User: The target is a bacterial Ig-like domain-containing protein from Streptomyces.

Target sequence: MATASITVKANHTSVKARESVTLAGHAKDAKTGTKLVLQHMHNGKWTTLHANTTVKKGGVFKLTEKLRTKGTEHLRVSTSDGKTHSPTVTVKVH

Starting nanobody: EVQLVESGGGLVQAGGSLRLSCVASGISSLGFVMAWYRQPPGNERDWVATIADSVTDYADSVKGRFTVSRDNAKNTLYLQMNSLEPEDTATYYCWDAFRDIWGQGTLVTVSS

Predicted starting complex, target first:
């Protein structure tokens, strides 16, 4: 069964540089163990970061990333094959 | 401190319906991702349903019979259980995924 949608929310929308943000949500129709990766917008392109997680029973996932660069980060969670992405989550880093 | 308290369990005949409630106390809103689990007698806790925002998902064994919903104004998660079968007999727990908090459970017994 393929992942139909990914819903996500960040625990903070504003952090200091080098502080962590936790993204958590639900991957509908995803099998337990499905790998999800964190992506950010860099120079007009989505780039996959090292942070990843697996979908737990019930479609739940949680992922934590330290945000190092000041500015506005545009983040999303994606399946490894790139076919399904969450909406964009914006976090200000100051 | 956030606590989850389930209610609405009881004894019901097969084919019947029950509505479970899970109320969050301690001034917080419900978590973004909430779920129902159940533990049949002598068995492990098993997943029933998840709600994230407005998106719902269900275990195959309950699809079409159970509906999860939430009322954020009341800090309450619901599980509507229809067409109950003896195999649905279990203690039902609500779970706040981000806080990793479980309720104490409410017992549902379905007689044949």
């Amino acid at each position: 069964m393929a992942t139909a949608s990914i819903t996500v929310k960040a625990n903070h929308t504003s952090v200091k540089a080098r502080e962590s943000v936790t993204l958590a949500g639900h991957a509908k129709d995803a099998k337990t163990g499905t790998k999800l990766v964190l992506q950010h917008m860099h120079n007009g392109k989505w780039t996959t970061l090292h942070a990843n997680t697996t979908v737990k029973k019930g479609g739940v996932f949680k992922l934590t990333e330290k945000l190092r660069t000041k500015g506005t980060e545009h983040l999303r969670v994606s399946t490894s094959d790139g076919k399904t992405h969450s909406p964009t989550v914006t976090v200000k880093v100051h | 401190e956030v606590q989850l308290v389930e209610s609405g369990g009881g004894l019901v005949q097969a084919g019947g319906s029950l509505r479970l409630s899970c109320v969050a106390s301690g001034i917080s809103s419900l978590g973004f991702v909430m779920a129902w689990y159940r533990q049949p007698p002598g068995n492990e806790r098993d997943w029933v349903a998840t709600i994230a925002d407005s998106v719902t998902d269900y275990a195959d064994s309950v699809k079409g019979r159970f509906t999860v919903s939430r009322d954020n104004a009341k800090n309450t998660l619901y599980l509507q259980m229809n067409s109950l079968e003896p195999e649905d007999t279990a203690t039902y727990y609500c779970w706040d995924a981000f806080r990793d908090i479980w309720g104490q459970g409410t017992l549902v017994t379905v007689s044949s």

All structures, and all verdicts on binding, are computed rather than measured.

What does Phe98Met in the binder's CDR3 do, numbering sequentially along each chain?

Expert: Predicted binding is essentially unchanged, so the starting design remains the running best. Phe98 rests against target Ala24. The flexible methionine keeps that contact and also reaches target Asn11, to no evident benefit.

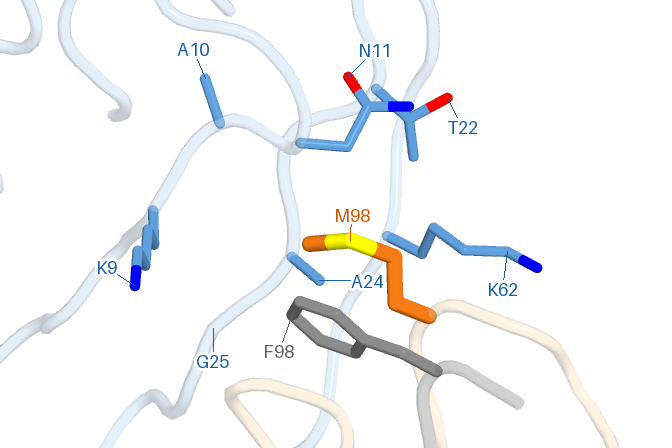
Phe98Met is shown with the old side chain gray, the new one orange, and target residues, including Asn11 and Ala24, blue. Dashes in these pictures mark polar contacts in a single prediction; the description keeps to bonds found in a majority of the models.

User: What about Ser28Thr and Val33Ile in CDR1, with Ala97Phe in CDR3?

Expert: Predicted affinity increases, and this becomes the running best. Binder position 28 makes no lasting contact either way, while Ile33 adds target Ala24 to valine's contact with Gly25. Where Ala97 has no stable partner, Phe97 lies against target Ala24, Val60, Phe61 and Lys62. Covering that strand surface with a ring plausibly helps, though this trial cannot separate the substitutions.

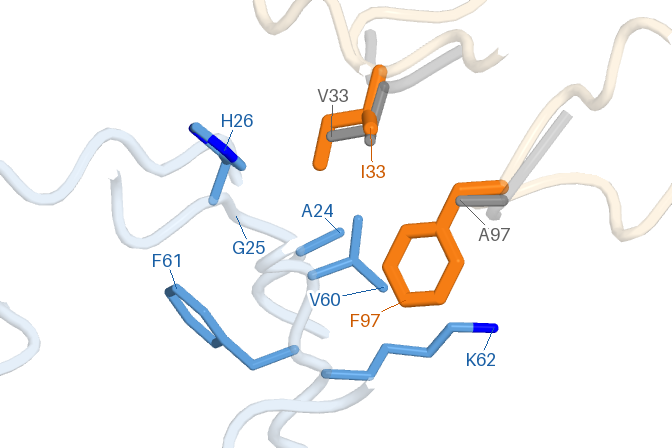
Ala97Phe and Val33Ile appear with target Ala24, Gly25, Val60, Phe61 and Lys62.

User: How does Phe98Met fare on this new background?

Expert: The predicted effect is positive, and Met98 joins the running best. Here Phe98 touches target Asn11, Thr22 and Ala24, whereas methionine touches only Ala24, so the contacts do not explain the gain. Perhaps a flexible side chain fits better beside the binder's newly bulky Phe97.

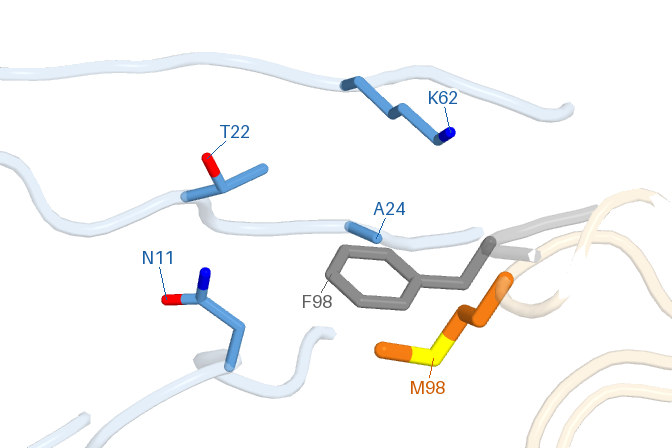
Phe98Met appears with target Asn11, Thr22 and Ala24.

User: And Phe32Tyr in CDR1?

Expert: It is expected to reduce affinity, so Phe32 stays. Phenylalanine lies along target strand residues Thr7, Val8 and Lys9, and tyrosine loses Thr7. The added hydroxyl may keep the ring from settling as closely.

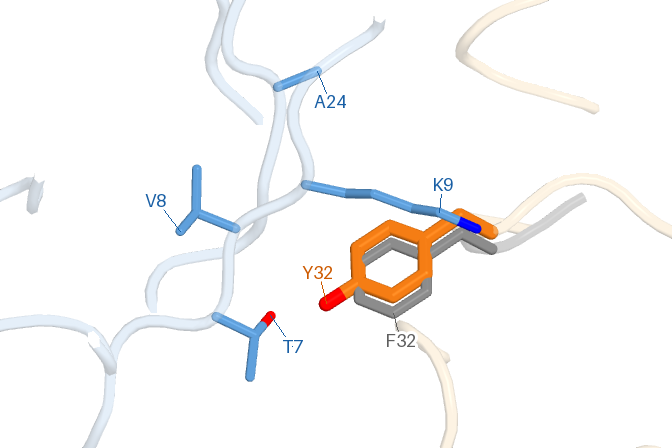
Phe32Tyr is drawn beside target Thr7, Val8 and Lys9.

User: What if Phe32Ile and Phe97Trp come with Asp57Leu in CDR2?

Expert: Predicted binding is much weaker, and none is kept. The variant cannot be placed reliably, so its contacts are unknown. In the running best, binder Asp57 hydrogen bonds to target His26 and the backbone of Asp29, which leucine's side chain cannot do. Reshaping both phenylalanine positions could also contribute.

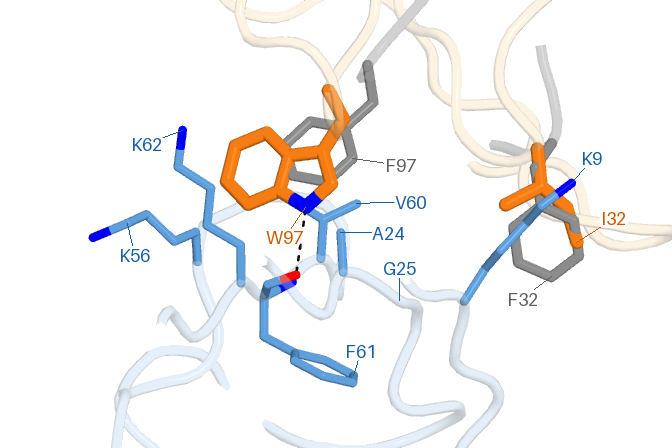
Phe97Trp and Phe32Ile are shown with target Lys9, Val60, Phe61 and Lys62.

User: What comes of Phe32Asn and Phe97Leu, plus Thr56Ile in CDR2?

Expert: Predicted affinity decreases sharply, and the running best stands. Asn32 retains only target Lys9, and Ile56 merely grazes target Lys28, losing threonine's backbone hydrogen bond. Leu97 gives up target Phe61 but adds Ala24, Gly25 and a backbone hydrogen bond to Lys62.

Elsewhere, binder Trp47 and Ala52 lose target Lys57 and His26, respectively, while binder Asp53 and Asp57 gain salt bridges to target Lys9 and Lys28. The new interactions apparently cannot make up for those lost.

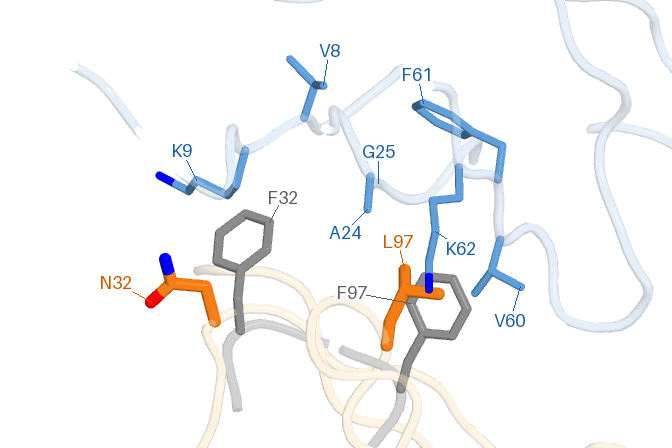
Phe97Leu and Phe32Asn appear with target Val8, Lys9, Val60 and Lys62.

User: What does Phe97Tyr do alone?

Expert: The predicted effect is neutral, and Phe97 is retained. Both rings sit against target Val60, Phe61 and Lys62. This site seems to have room for a hydroxyl, unlike the site around binder Phe32.

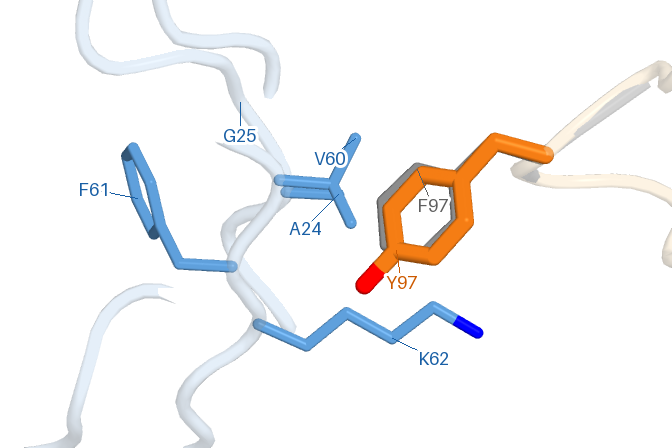
Phe97Tyr is drawn with target Val60, Phe61 and Lys62.

User: Suppose the reversions Thr28Ser and Ile33Val accompany Asp57Gln?

Expert: Predicted affinity holds about level, leaving the running best as it is. Binder position 28 still has no stable contact, and Val33 keeps target Gly25 while adding Val60. Gln57 loses target Lys28 but preserves the hydrogen bonds to His26 and the Asp29 backbone, without placing a negative charge near Asp29. Binder Met98 gains target Asn11, and framework Tyr37 loses its hydrogen bond to the target's Lys57 backbone.

The tolerated reversions point toward Phe97 as the source of the second trial's gain, although Gln57 could be masking a cost.

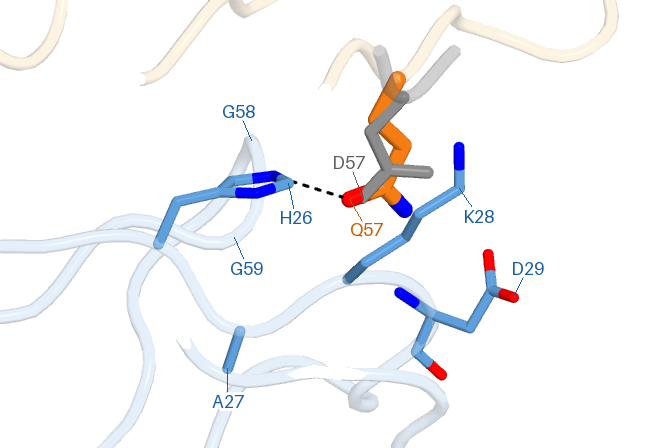
Asp57Gln appears with target His26, Lys28 and Asp29.

User: And Asp57Gln with Ile33His and Thr56Gln?

Expert: The predicted effect is strongly negative, so the set is dropped. No dependable binding arrangement emerges. Since Gln57 is tolerated in the previous trial, suspicion falls on its companions. Histidine may fit poorly where Ile33 meets target Gly25, while Thr56 bonds to target Lys28 through backbone, something glutamine could in principle preserve.

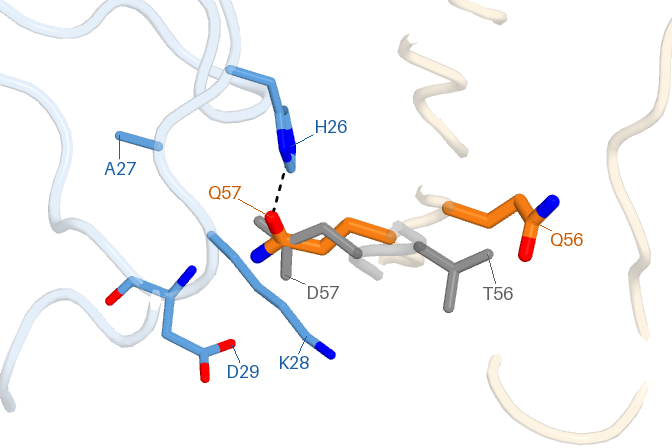
Asp57Gln and Thr56Gln are shown beside target His26 through Asp29.

User: How about Ile33Val with the CDR2 substitutions Thr50Tyr and Val55His?

Expert: They are expected to reduce affinity greatly and are not adopted. The variant's placement is too uncertain to assign contacts. Binder Thr50 normally touches target His26 and hydrogen bonds to the Gly58 backbone, while binder Val55 meets target Lys28. Larger rings might crowd these sites.

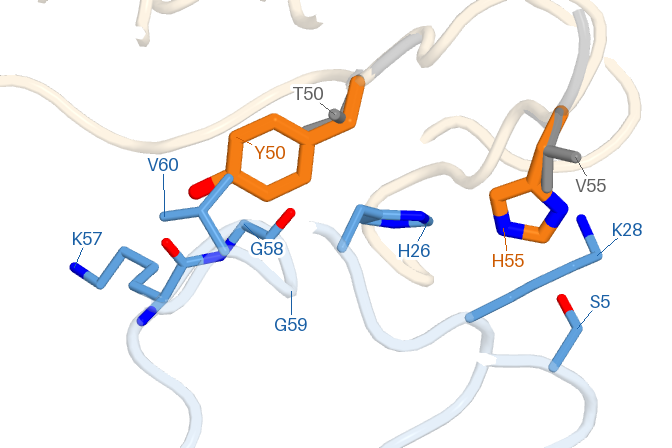
Val55His and Thr50Tyr are overlaid on the earlier design's pose, with target His26, Lys28 and Gly58.

User: What happens with Thr50Ser, Asp57Phe and Met98Phe?

Expert: Predicted binding is far weaker, and the running best is unchanged. There is no trustworthy model of the new contacts. Serine keeps a hydroxyl but lacks threonine's methyl, Phe57 cannot make aspartate's side-chain hydrogen bonds, and Phe98 undoes an earlier gain near target Ala24. Any of these could matter.

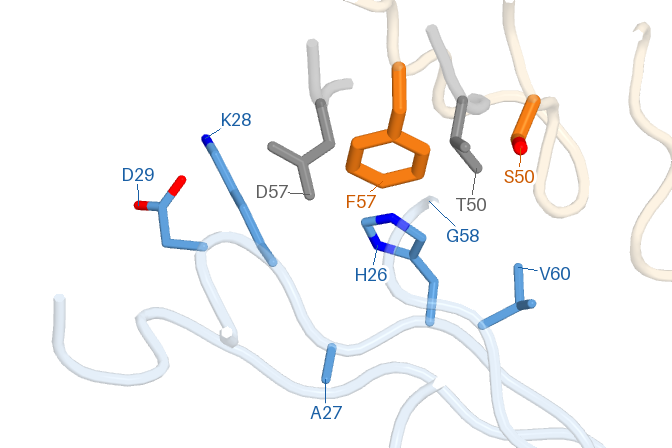
Asp57Phe and Thr50Ser appear with target His26, Asp29 and Gly58.

User: And Asp57Pro by itself?

Expert: Predicted affinity decreases, so Asp57 stays. Proline touches target Gly58 in place of His26, Lys28 and Asp29, and the binder shifts. Its Phe32 leaves target Thr7 and Val8 for Ala24, its Ile33 gains target Ala24 and Val60, and its Tyr37 loses the bond to target Lys57. This suggests that position 57 helps align the whole interface.

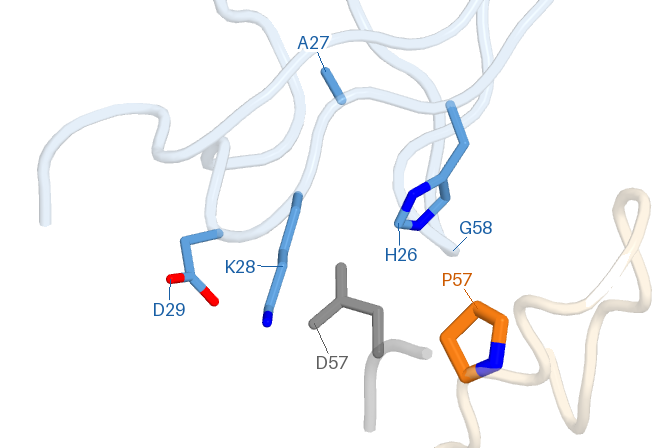
Asp57Pro is drawn with target His26, Lys28, Asp29 and Gly58.

User: What of Ile33Thr and Phe97Asn, with Ala52Ile in CDR2?

Expert: The predicted effect is large and negative, and nothing carries forward. With no reliable bound structure, the cause is uncertain. Binder positions 33 and 97 become smaller and more polar where they cover target Gly25 and Val60 through Lys62, and isoleucine may be too bulky where Ala52 meets target His26.

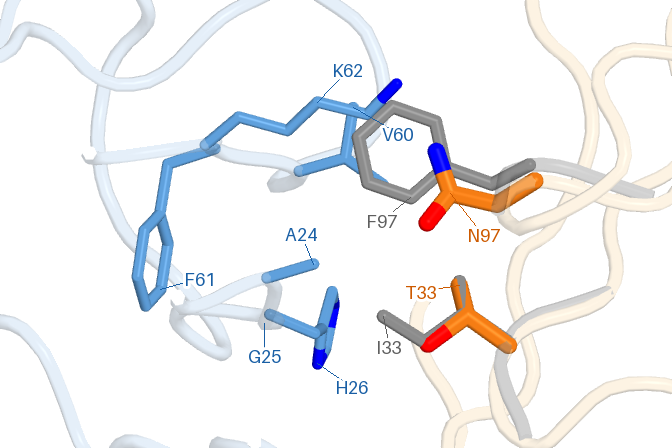
Phe97Asn and Ile33Thr are superimposed on the earlier design's pose, with target Gly25, Val60, Phe61 and Lys62.

User: How do Phe32Tyr, Thr50Lys and Ala52Asn do together?

Expert: Predicted affinity decreases steeply, so they are set aside. The new contacts cannot be assigned with confidence. Tyr32 is already unfavorable alone, and the other substitutions put larger, polar side chains beside target His26, where space may be limited.

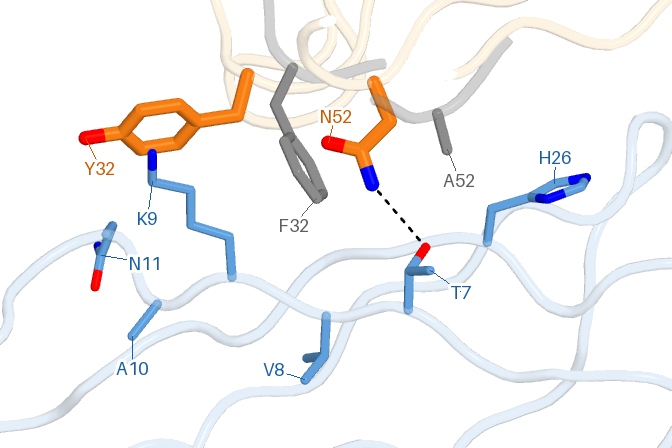
Phe32Tyr and Ala52Asn appear with target Thr7, Val8, Lys9 and His26.

User: And Ile33Leu, Thr50Ile and Asp57Arg?

Expert: Predicted binding is much weaker than for the running best, which stays. Leu33 keeps target Gly25 and adds Val60. Ile50 touches target Gly58 and Val60 but loses His26 and the hydrogen bond to Gly58. Arg57 only leans on target His26, without aspartate's hydrogen bonds.

Binder Phe97 and Met98 gain contacts, but binder Phe32, Ala52 and Val55 lose target Thr7, His26 and Lys28, respectively. A loosened CDR2 is a plausible explanation.

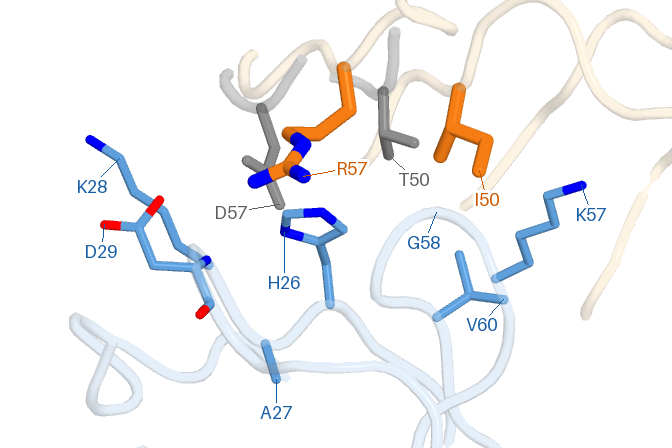
Asp57Arg and Thr50Ile are shown with target His26, Asp29, Gly58 and Val60.

User: What does Asp57Asn do on its own?

Expert: It is expected to reduce affinity greatly, and Asp57 remains. Asparagine is similar in size and removes the like charge near target Asp29, yet it only rests against His26. The hydrogen bonds and the contact with target Lys28 disappear, and binder Phe32 loses target Thr7. Since neutral glutamine keeps those bonds in a tolerated variant, bonding geometry may matter more here than charge.

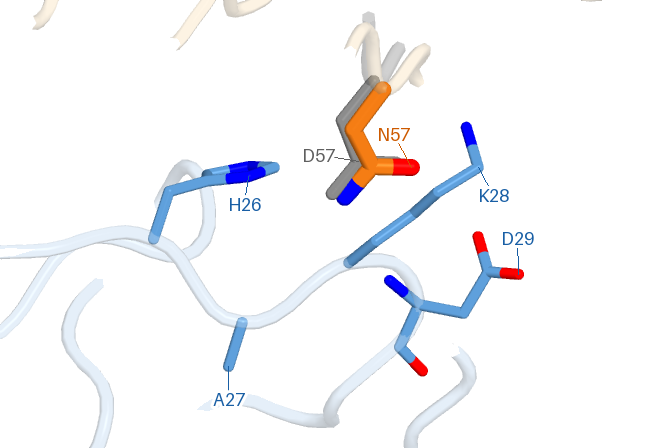
Asp57Asn appears beside target His26, Lys28 and Asp29.

User: What about Thr56Trp, Asp57Gln and Met98Trp?

Expert: The predicted effect is negative, and the running best holds. Trp56 preserves the backbone hydrogen bond to target Lys28. Gln57 still bonds to target His26 but loses Lys28 and the Asp29 backbone. Trp98 spreads from target Ala24 onto Lys9, Ala10 and Asn11. The lost bond may outweigh the wider coverage, but no substitution can be singled out.

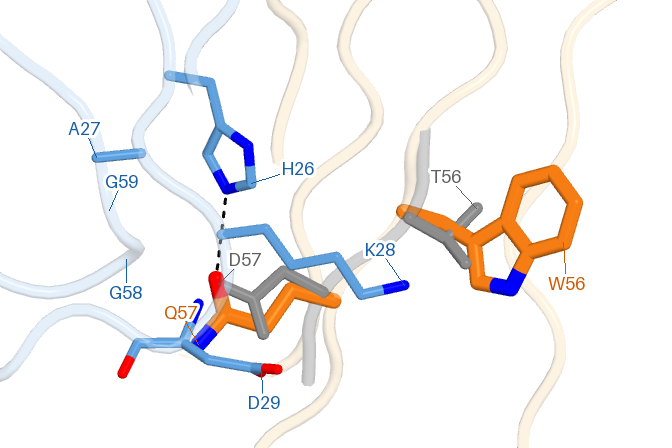
Asp57Gln and Thr56Trp are drawn with target His26, Lys28 and Asp29.

User: Which design is best overall, and what does this target want from a binder?

Expert: The best carries Ser28Thr, Val33Ile, Ala97Phe and Phe98Met. Its predicted binding is far stronger than the starting design's, with moderate confidence in the modelled interface.

Final sequence: EVQLVESGGGLVQAGGSLRLSCVASGITSLGFIMAWYRQPPGNERDWVATIADSVTDYADSVKGRFTVSRDNAKNTLYLQMNSLEPEDTATYYCWDFMRDIWGQGTLVTVSS

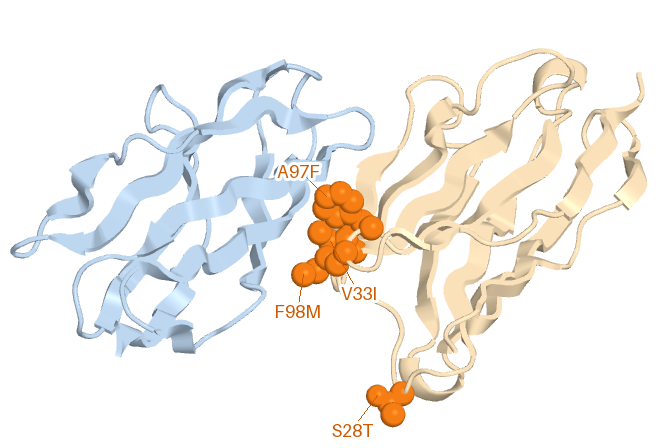
The whole complex is shown with the target pale blue, the binder pale orange, and side chains that differ from the start as orange spheres.

The predictions favor aromatic rings on the target's strands: phenylalanine at binder position 32 against target Thr7 through Lys9, and phenylalanine or tyrosine at 97 against target Val60 through Lys62. Alongside Phe97, methionine is preferred to phenylalanine at 98, and isoleucine or valine at 33 appears to suit target Gly25.

In CDR2, they favor side chains that hydrogen bond: Thr50 to the target's Gly58 backbone, and Asp57, or possibly glutamine, to target His26 and the Asp29 backbone. Compact Ala52, Val55 and Thr56 complete the binder's hold on target His26 and Lys28. Framework Tyr37, Asp46 and Trp47 meet target Lys57 through a backbone hydrogen bond, a salt bridge and packing, though no trial varies them.

The predictions disfavor tyrosine at binder position 32 and asparagine or proline at 57. Bulkier residues at 50, 52 and 55 and polar ones at 33 also look risky, but that evidence comes only from combined substitutions.